# Side-Chain Swaps in a Nanobody Against the Cyclin-Dependent Kinases Regulatory Subunit

The target is the cyclin-dependent kinases regulatory subunit from Protostomia.

Target sequence: MPHRIFYSDKYYDDKYEYRHVMLPKDLSKLVPKTHLMSETEWRSLGVQQSQGWVHYMIHEPEPHILLFRRPITTPPPKMDEDDDDDDK

Starting nanobody, numbered sequentially along the chain: AVQLQASGGGFVQPGGSLRLSCAASGFTNPPVIRGWFRQAPGKEREFVSAIFLSVGSTYYADSVKGRFTISRDNSKNTVYLQMNSLRAEDTATYYCAAVAYSDDLGRPELYWGQGTQVTVSS

A model of the two together, with the target as the first chain:
């Protein structure tokens, strides 16, 4: 049975770029509700994205949705970026 | 075949202690997360505690924080749940769980063990 992690498109404010990542319901049972996850921790749940993303908020109503942000790199900050954050 | 063998349940009076064990075997890729869940009759299975094995960080449900401690013995592929100051509300079937990659292409899966009964009664 395929259970895929879904990665949203990026969205922005004046300081940050944001993304949310949706876990399969089974894996979401292991998301900590009492602390924000480190990079190593959310990679253990199978999330694959470039460095710099910070799990910045716990989305209590929908715990399978992980909320990430990182400081804006000016768009596009690097030459030839198409899917610049190694989205899987 | 993957197995998660939970043991250590039993009957205990309020205020008492129990130590649960969960031995893991048959995993092609070592688990990256180990944890405990519980289910009381007529209720949904709820999270109790987990440990991220690579960094050793632990986390707990609010209802058990300060009373329960998860730990591990990597040489035995075993995790433990030390349950202190037990209350009637802790009565449940306790299940151990593990997250491990079934293939190396980033498809982690959640595995469940058989339950062990914990009954706290005055």
């Amino acid at each position: 049975m395929p259970h895929r992690i879904f990665y949203s498109d990026k969205y922005y404010d004046d300081k940050y770029e944001y993304r949310h990542v949706m876990l399969p319901k089974d894996l979401s049972k292991l998301v900590p509700k009492t602390h924000l996850m480190s990079e190593t921790e959310w990679r253990s749940l199978g999330v694959q994205q470039s460095q710099g993303w910070v799990h910045y908020m716990i989305h209590e109503p929908e715990p399978h949705i992980l909320l990430f942000r990182r400081p804006i790199t000016t768009p596009p900050p690097k030459m030839d970026e198409d899917d610049d954050d190694d989205d899987k | 075949a993957v197995q998660l063998q939970a043991s250590g349940g039993g009957f205990v009076q309020p205020g008492g202690s129990l130590r649960l064990s969960c031995a893991a075997s048959g995993f092609t890729n070592p688990p990256v997360i180990r944890g405990w869940f519980r289910q009381a009759p007529g209720k949904e299975r709820e999270f109790v505690s987990a440990i991220f094995l690579s960094v050793g960080s632990t986390y707990y449900a609010d209802s058990v924080k300060g009373r329960f401690t998860i730990s591990r013995d990597n040489s035995k592929n075993t995790v433990y749940l030390q349950m202190n100051s037990l209350r009637a509300e802790d009565t449940a079937t306790y299940y151990c769980a593990a997250v491990a990659y079934s293939d190396d292409l980033g498809r982690p899966e959640l595995y469940w063990g058989q339950g062990t009964q914990v009954t706290v009664s005055s």

Every complex here is a computed model, and every binding outcome is a prediction rather than a measurement.

## Trial 1: Ile33 to Leu

Does swapping the binder's Ile33 to Leu, in CDR1, outperform the starting design?

Prediction: No, it underperforms badly. Ile33 rests against target Leu30, Ser44 and Leu45, while the leucine variant cannot be placed reliably. The two side chains match in size and are both hydrophobic, so shape probably matters: isoleucine branches at the beta carbon, leucine one carbon farther out.

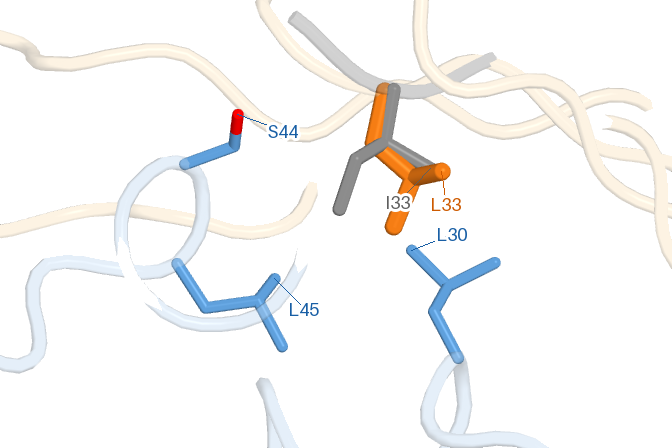
Ile33 to Leu, with the old side chain in gray, the new one in orange, and target Leu30, Ser44 and Leu45 in blue. The close-ups each come from a single predicted structure, whose polar contacts are dashed; the discussion ignores those that don't recur across predictions.

## Trial 2: Ser54 to Gln

If we swap Ser54 to Gln in CDR2, should we expect the binder to improve?

Prediction: No, expect no meaningful change. Ser54 only grazes target Thr40 and Ser44. Glutamine settles against Thr40, but binder Val99 loses touch with target Leu30. The starting design remains the running best.

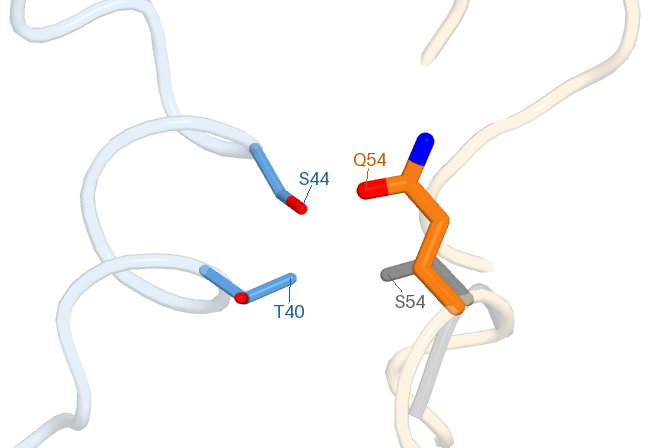
Ser54 to Gln, beside target Thr40 and Ser44.

## Trial 3: Pro108 to Ile

How does swapping Pro108 to Ile in CDR3 change affinity for the target?

Prediction: It probably lowers it sharply. Proline lies against target Leu27 and Gly46, and with isoleucine no convincing complex emerges. Proline's ring restricts the backbone, which may hold the loop in a shape that fits.

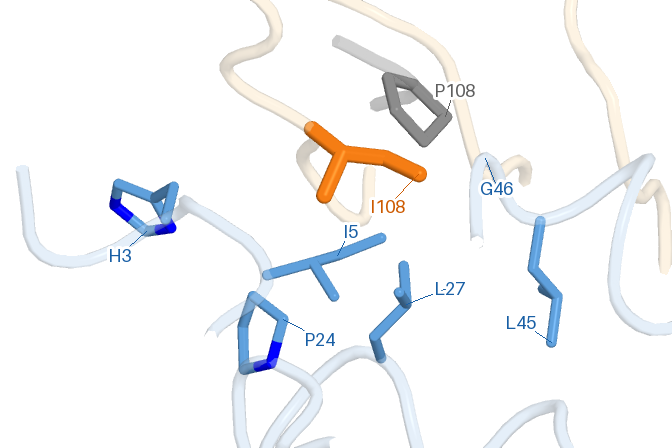
Pro108 to Ile, near target Pro24, Leu27, Leu45 and Gly46.

## Trial 4: Ile33 to Tyr

Does swapping the binder's Ile33 to Tyr outperform the running best?

Prediction: No, it falls far behind. Isoleucine's contacts with target Leu30, Ser44 and Leu45 give way to an uncertain binding arrangement. A bulky aromatic ring is probably more than this spot can hold.

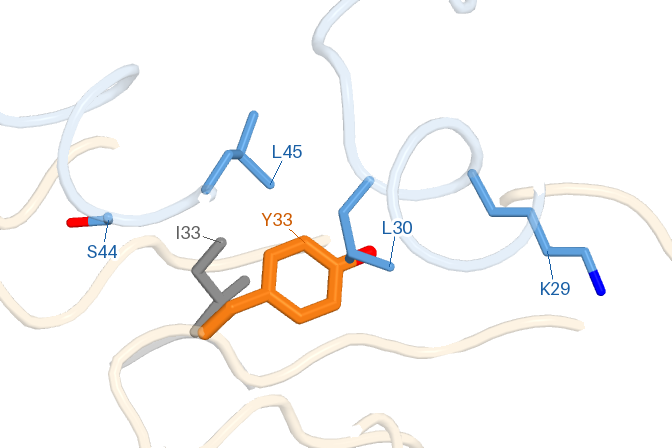
Ile33 to Tyr, overlaid on the earlier pose, with target Leu30, Ser44 and Leu45.

## Trial 5: Phe52 to His

If we swap Phe52 to His in CDR2, should the binder improve?

Prediction: No, expect a steep decline. Phe52 presses against target Pro32, Glu41 and Ser44, whereas the histidine variant finds no dependable fit. Histidine keeps a ring, but perhaps one too small and polar for this surface.

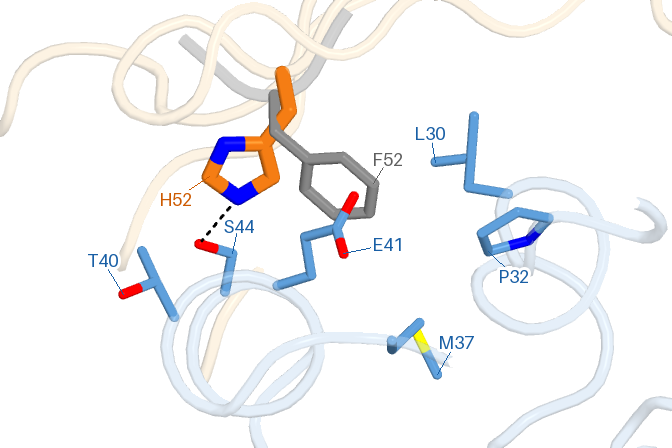
Phe52 to His, facing target Pro32, Glu41 and Ser44.

## Trial 6: Tyr59 to Lys

How does swapping Tyr59 to Lys in CDR2 change affinity?

Prediction: It probably lowers it greatly. Tyr59 hydrogen-bonds to the backbone of target Leu30 and lies against that residue, Pro32 and His35. With lysine, the binder's placement is unclear. A flexible, charged chain seems a poor substitute for the broad ring.

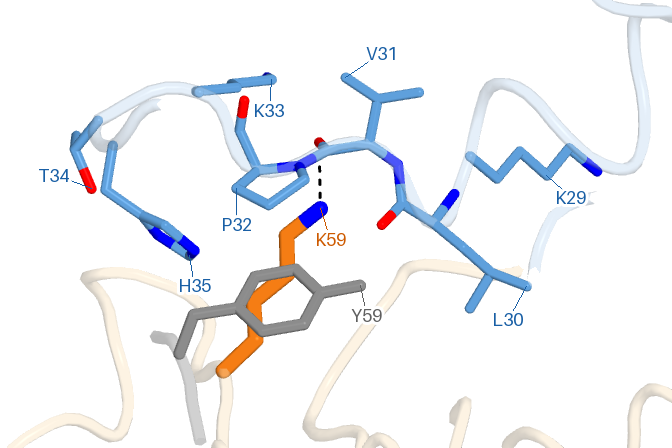
Tyr59 to Lys, near target Leu30, Pro32 and His35.

## Trial 7: Phe52 to Arg

Does swapping the binder's Phe52 to Arg outperform the running best?

Prediction: No, it underperforms by a wide margin. No trustworthy arrangement replaces the ring's packing against target Pro32, Glu41 and Ser44. Arginine could in principle pair with Glu41, but partly burying its charge may cost more than that would return.

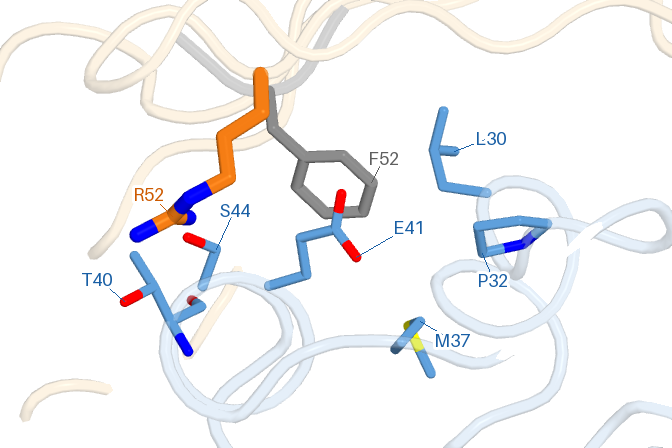
Phe52 to Arg, overlaid on the earlier pose, with target Pro32, Glu41 and Ser44.

## Trial 8: Ser57 to Gly

If we swap Ser57 to Gly in CDR2, should we expect improvement?

Prediction: No, expect a decline. Serine hydrogen-bonds to target Glu41, while glycine keeps no lasting contact. The missing bond is the likely cause, though a looser backbone could contribute.

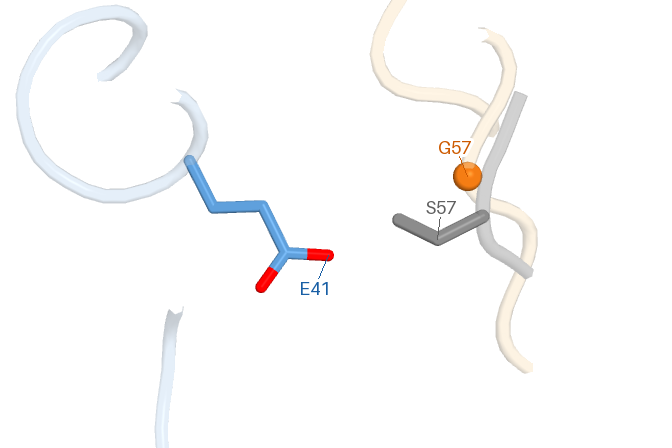
Ser57 to Gly, opposite target Glu41.

## Trial 9: Leu110 to Asn

How does swapping Leu110 to Asn in CDR3 change affinity?

Prediction: It probably lowers it severely. Leu110 touches target Asp26 and Leu30, and the asparagine variant has no well-defined position on the target. A polar amide is presumably a poor cover for the hydrophobic Leu30.

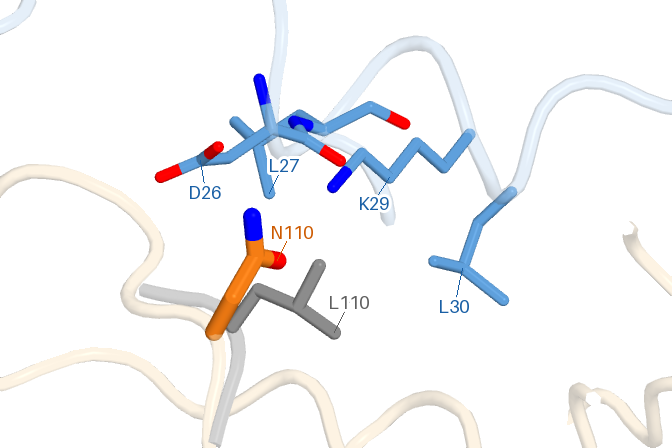
Leu110 to Asn, overlaid on the earlier pose, with target Asp26 and Leu30.

## Trial 10: Ser54 to Ile

Does swapping the binder's Ser54 to Ile outperform the running best?

Prediction: Yes, it outperforms. Where serine just brushes target Thr40 and Ser44, isoleucine packs against Thr40. Binder Val55 also gains contact with target Glu41, while binder Val99 loses target Leu30.

Glutamine reaches Thr40 too, without benefit, so the difference may lie in a nonpolar partner for threonine's methyl group, or in the added Val55 contact. Ile54 is carried forward.

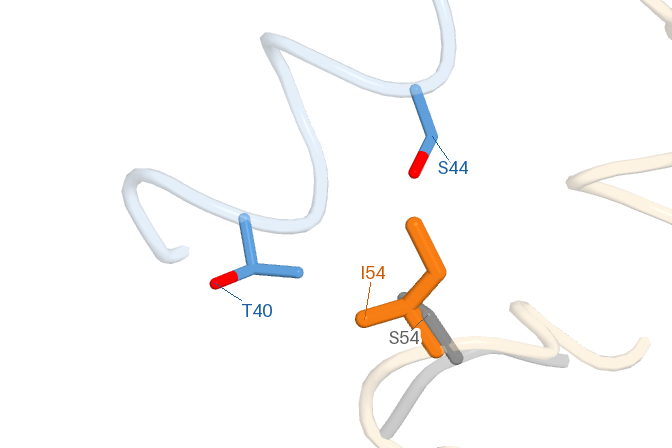
Ser54 to Ile, beside target Thr40 and Ser44.

## Trial 11: Tyr59 to Trp

If we swap the binder's Tyr59 to Trp, should we expect improvement?

Prediction: No, expect a decline. In the new running best, Tyr59 lies against target Pro32, His35 and Glu41 and hydrogen-bonds to Glu41. Tryptophan instead meets target Leu30, Val31 and Pro32. It still packs, but apparently not well enough to replace the hydrogen bond and the His35 contact.

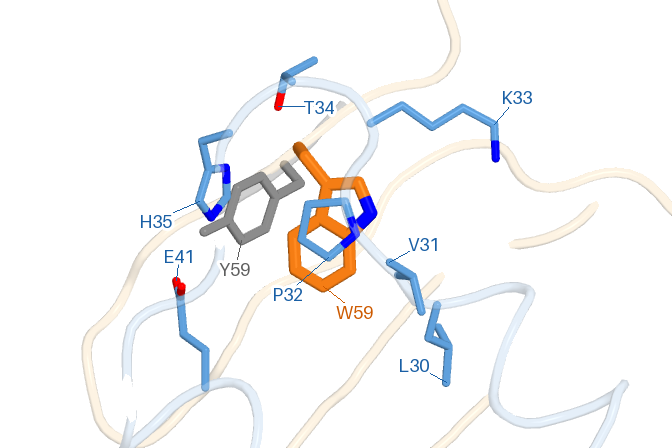
Tyr59 to Trp, among target Leu30, Val31, Pro32, His35 and Glu41.

## Trial 12: Phe52 to Gly

How does swapping the binder's Phe52 to Gly change affinity?

Prediction: It probably lowers it drastically. Phe52 now touches target Pro32, Glu41, Ser44 and Leu45, and without its side chain the model cannot settle on a complex. Removing the ring likely leaves a hollow in the interface.

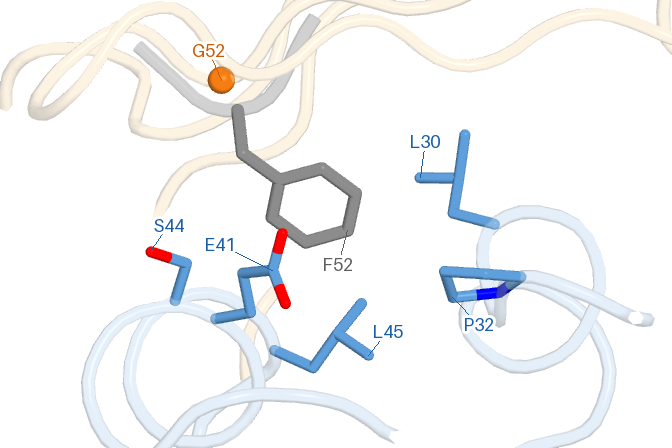
Phe52 to Gly, overlaid on the earlier pose, with target Pro32, Glu41, Ser44 and Leu45.

## Trial 13: Ile33 to Val

Does swapping the binder's Ile33 to Val outperform the running best?

Prediction: Yes, it outperforms. Valine keeps target Leu30 and Ser44 and gives up Leu45, so the contacts alone do not explain the gain. Given the leucine and tyrosine results, a compact, beta-branched side chain may simply fit most easily. Val33 joins Ile54 in the running best.

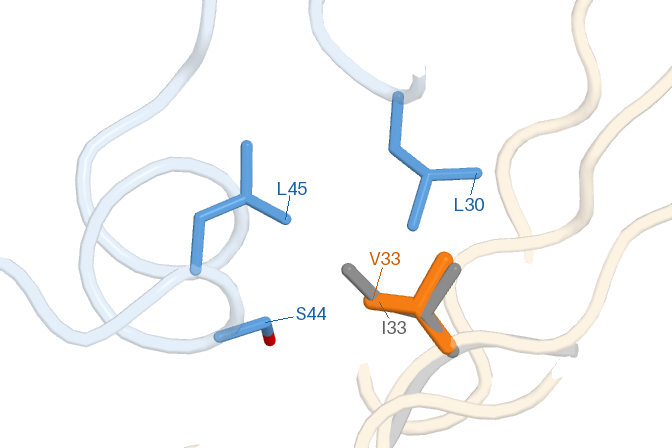
Ile33 to Val, near target Leu30, Ser44 and Leu45.

## Trial 14: Tyr59 to Asn

If we swap the binder's Tyr59 to Asn, should binding improve?

Prediction: No, expect a large decline. Asparagine keeps target Pro32 but loses His35 and Glu41, hydrogen bond included. Its amide can donate such bonds, yet seems too short to span this gap.

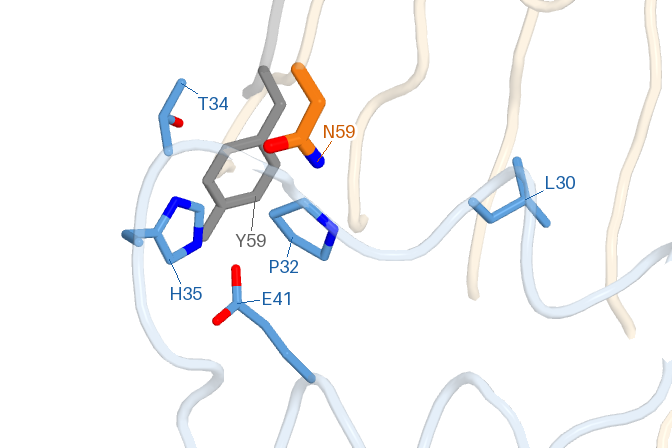
Tyr59 to Asn, with target Pro32, His35 and Glu41.

## Trial 15: Tyr59 to Arg

How does swapping the binder's Tyr59 to Arg change affinity?

Prediction: It probably lowers it steeply. Tyrosine engages target Pro32, His35 and Glu41, while the arginine variant yields no credible placement. Length and hydrogen-bond donors appear insufficient without the aromatic ring.

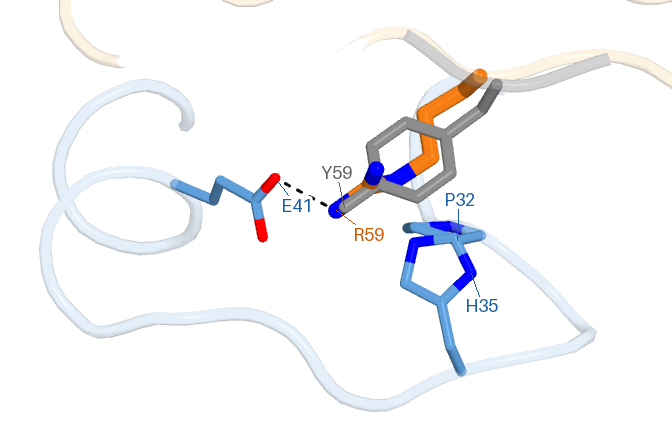
Tyr59 to Arg, facing target Pro32, His35 and Glu41.

## Trial 16: Val33 to Tyr

Does swapping the binder's Val33 to Tyr outperform the running best?

Prediction: No, it underperforms heavily. Valine nestles against target Leu30 and Ser44, and tyrosine again leaves the complex in doubt. The same result in two backgrounds supports the idea that space here is tight.

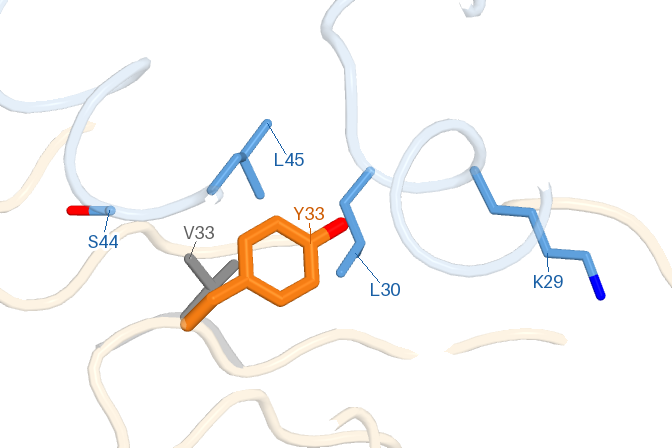
Val33 to Tyr, overlaid on the earlier pose, with target Leu30, Ser44 and Leu45.

## Trial 17: Val55 to Thr

If we swap Val55 to Thr in CDR2, should we expect the binder to improve?

Prediction: No, expect no meaningful change. Threonine keeps valine's contact with target Glu41, adds a hydrogen bond to it and touches target Thr40. Binder Phe52 gains target Met37, while binder Tyr59 trades its Glu41 bond for packing and a backbone bond at target Leu30. Glu41 thus exchanges one partner for another, which may be why the extra contacts bring no clear gain. Val55 stays.

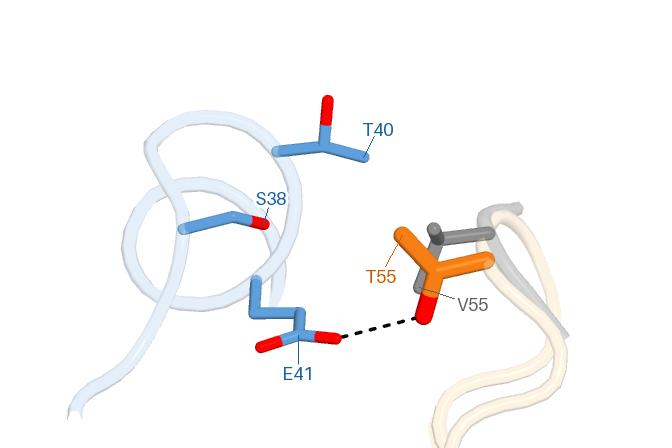
Val55 to Thr, beside target Ser38, Thr40 and Glu41.

## Trial 18: Val99 to Leu

How does swapping Val99 to Leu in CDR3 change affinity?

Prediction: It probably raises it. Valine reaches only target Leu27, whereas leucine also meets Leu30 and Leu45, plausibly filling this hydrophobic patch more completely. Binder Arg107 may help too, gaining a salt bridge with target Asp26 and contact with Leu27. Leu99 is kept.

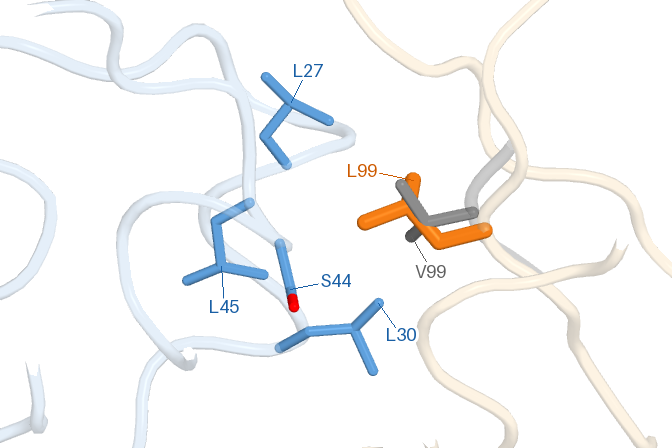
Val99 to Leu, among target Leu27, Leu30 and Leu45.

## What does this target want from a binder?

The best design overall combines Ile33 to Val, Ser54 to Ile and Val99 to Leu. It is predicted to bind far better than the start, with a confidently modeled interface.

Final sequence: AVQLQASGGGFVQPGGSLRLSCAASGFTNPPVVRGWFRQAPGKEREFVSAIFLIVGSTYYADSVKGRFTISRDNSKNTVYLQMNSLRAEDTATYYCAALAYSDDLGRPELYWGQGTQVTVSS

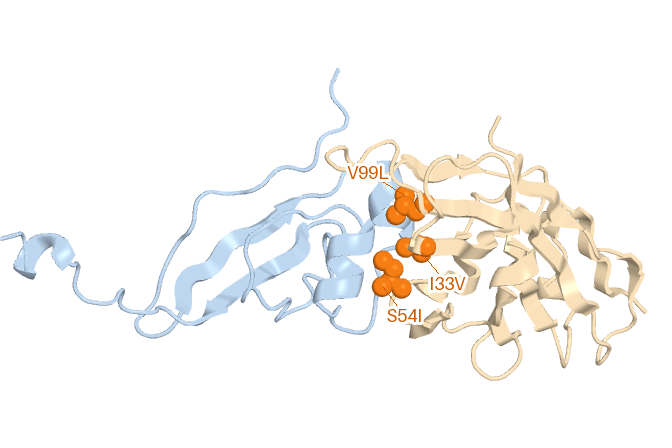
The whole final complex, with the target in pale blue, the binder in pale orange and the side chains that differ from the start as orange spheres.

The predictions favor well-fitted nonpolar side chains around target Leu27, Leu30 and Leu45. On the binder, that means a small, beta-branched valine at 33, a longer leucine at 99 and phenylalanine at 52, with Pro108 and Leu110 retained. Nearby, hydrophobic Ile54 suits target Thr40.

They also favor hydrogen bonds to target Glu41 from binder Ser57 and Tyr59, whose ring lies against target Pro32 and His35. Binder position 55 accepts either valine or threonine.

The swaps to avoid, by these predictions, are leucine or tyrosine at 33; histidine, arginine or glycine at 52; glycine at 57; isoleucine at 108; and asparagine at 110. At 59, every replacement tried falls behind tyrosine, the nonaromatic ones most of all.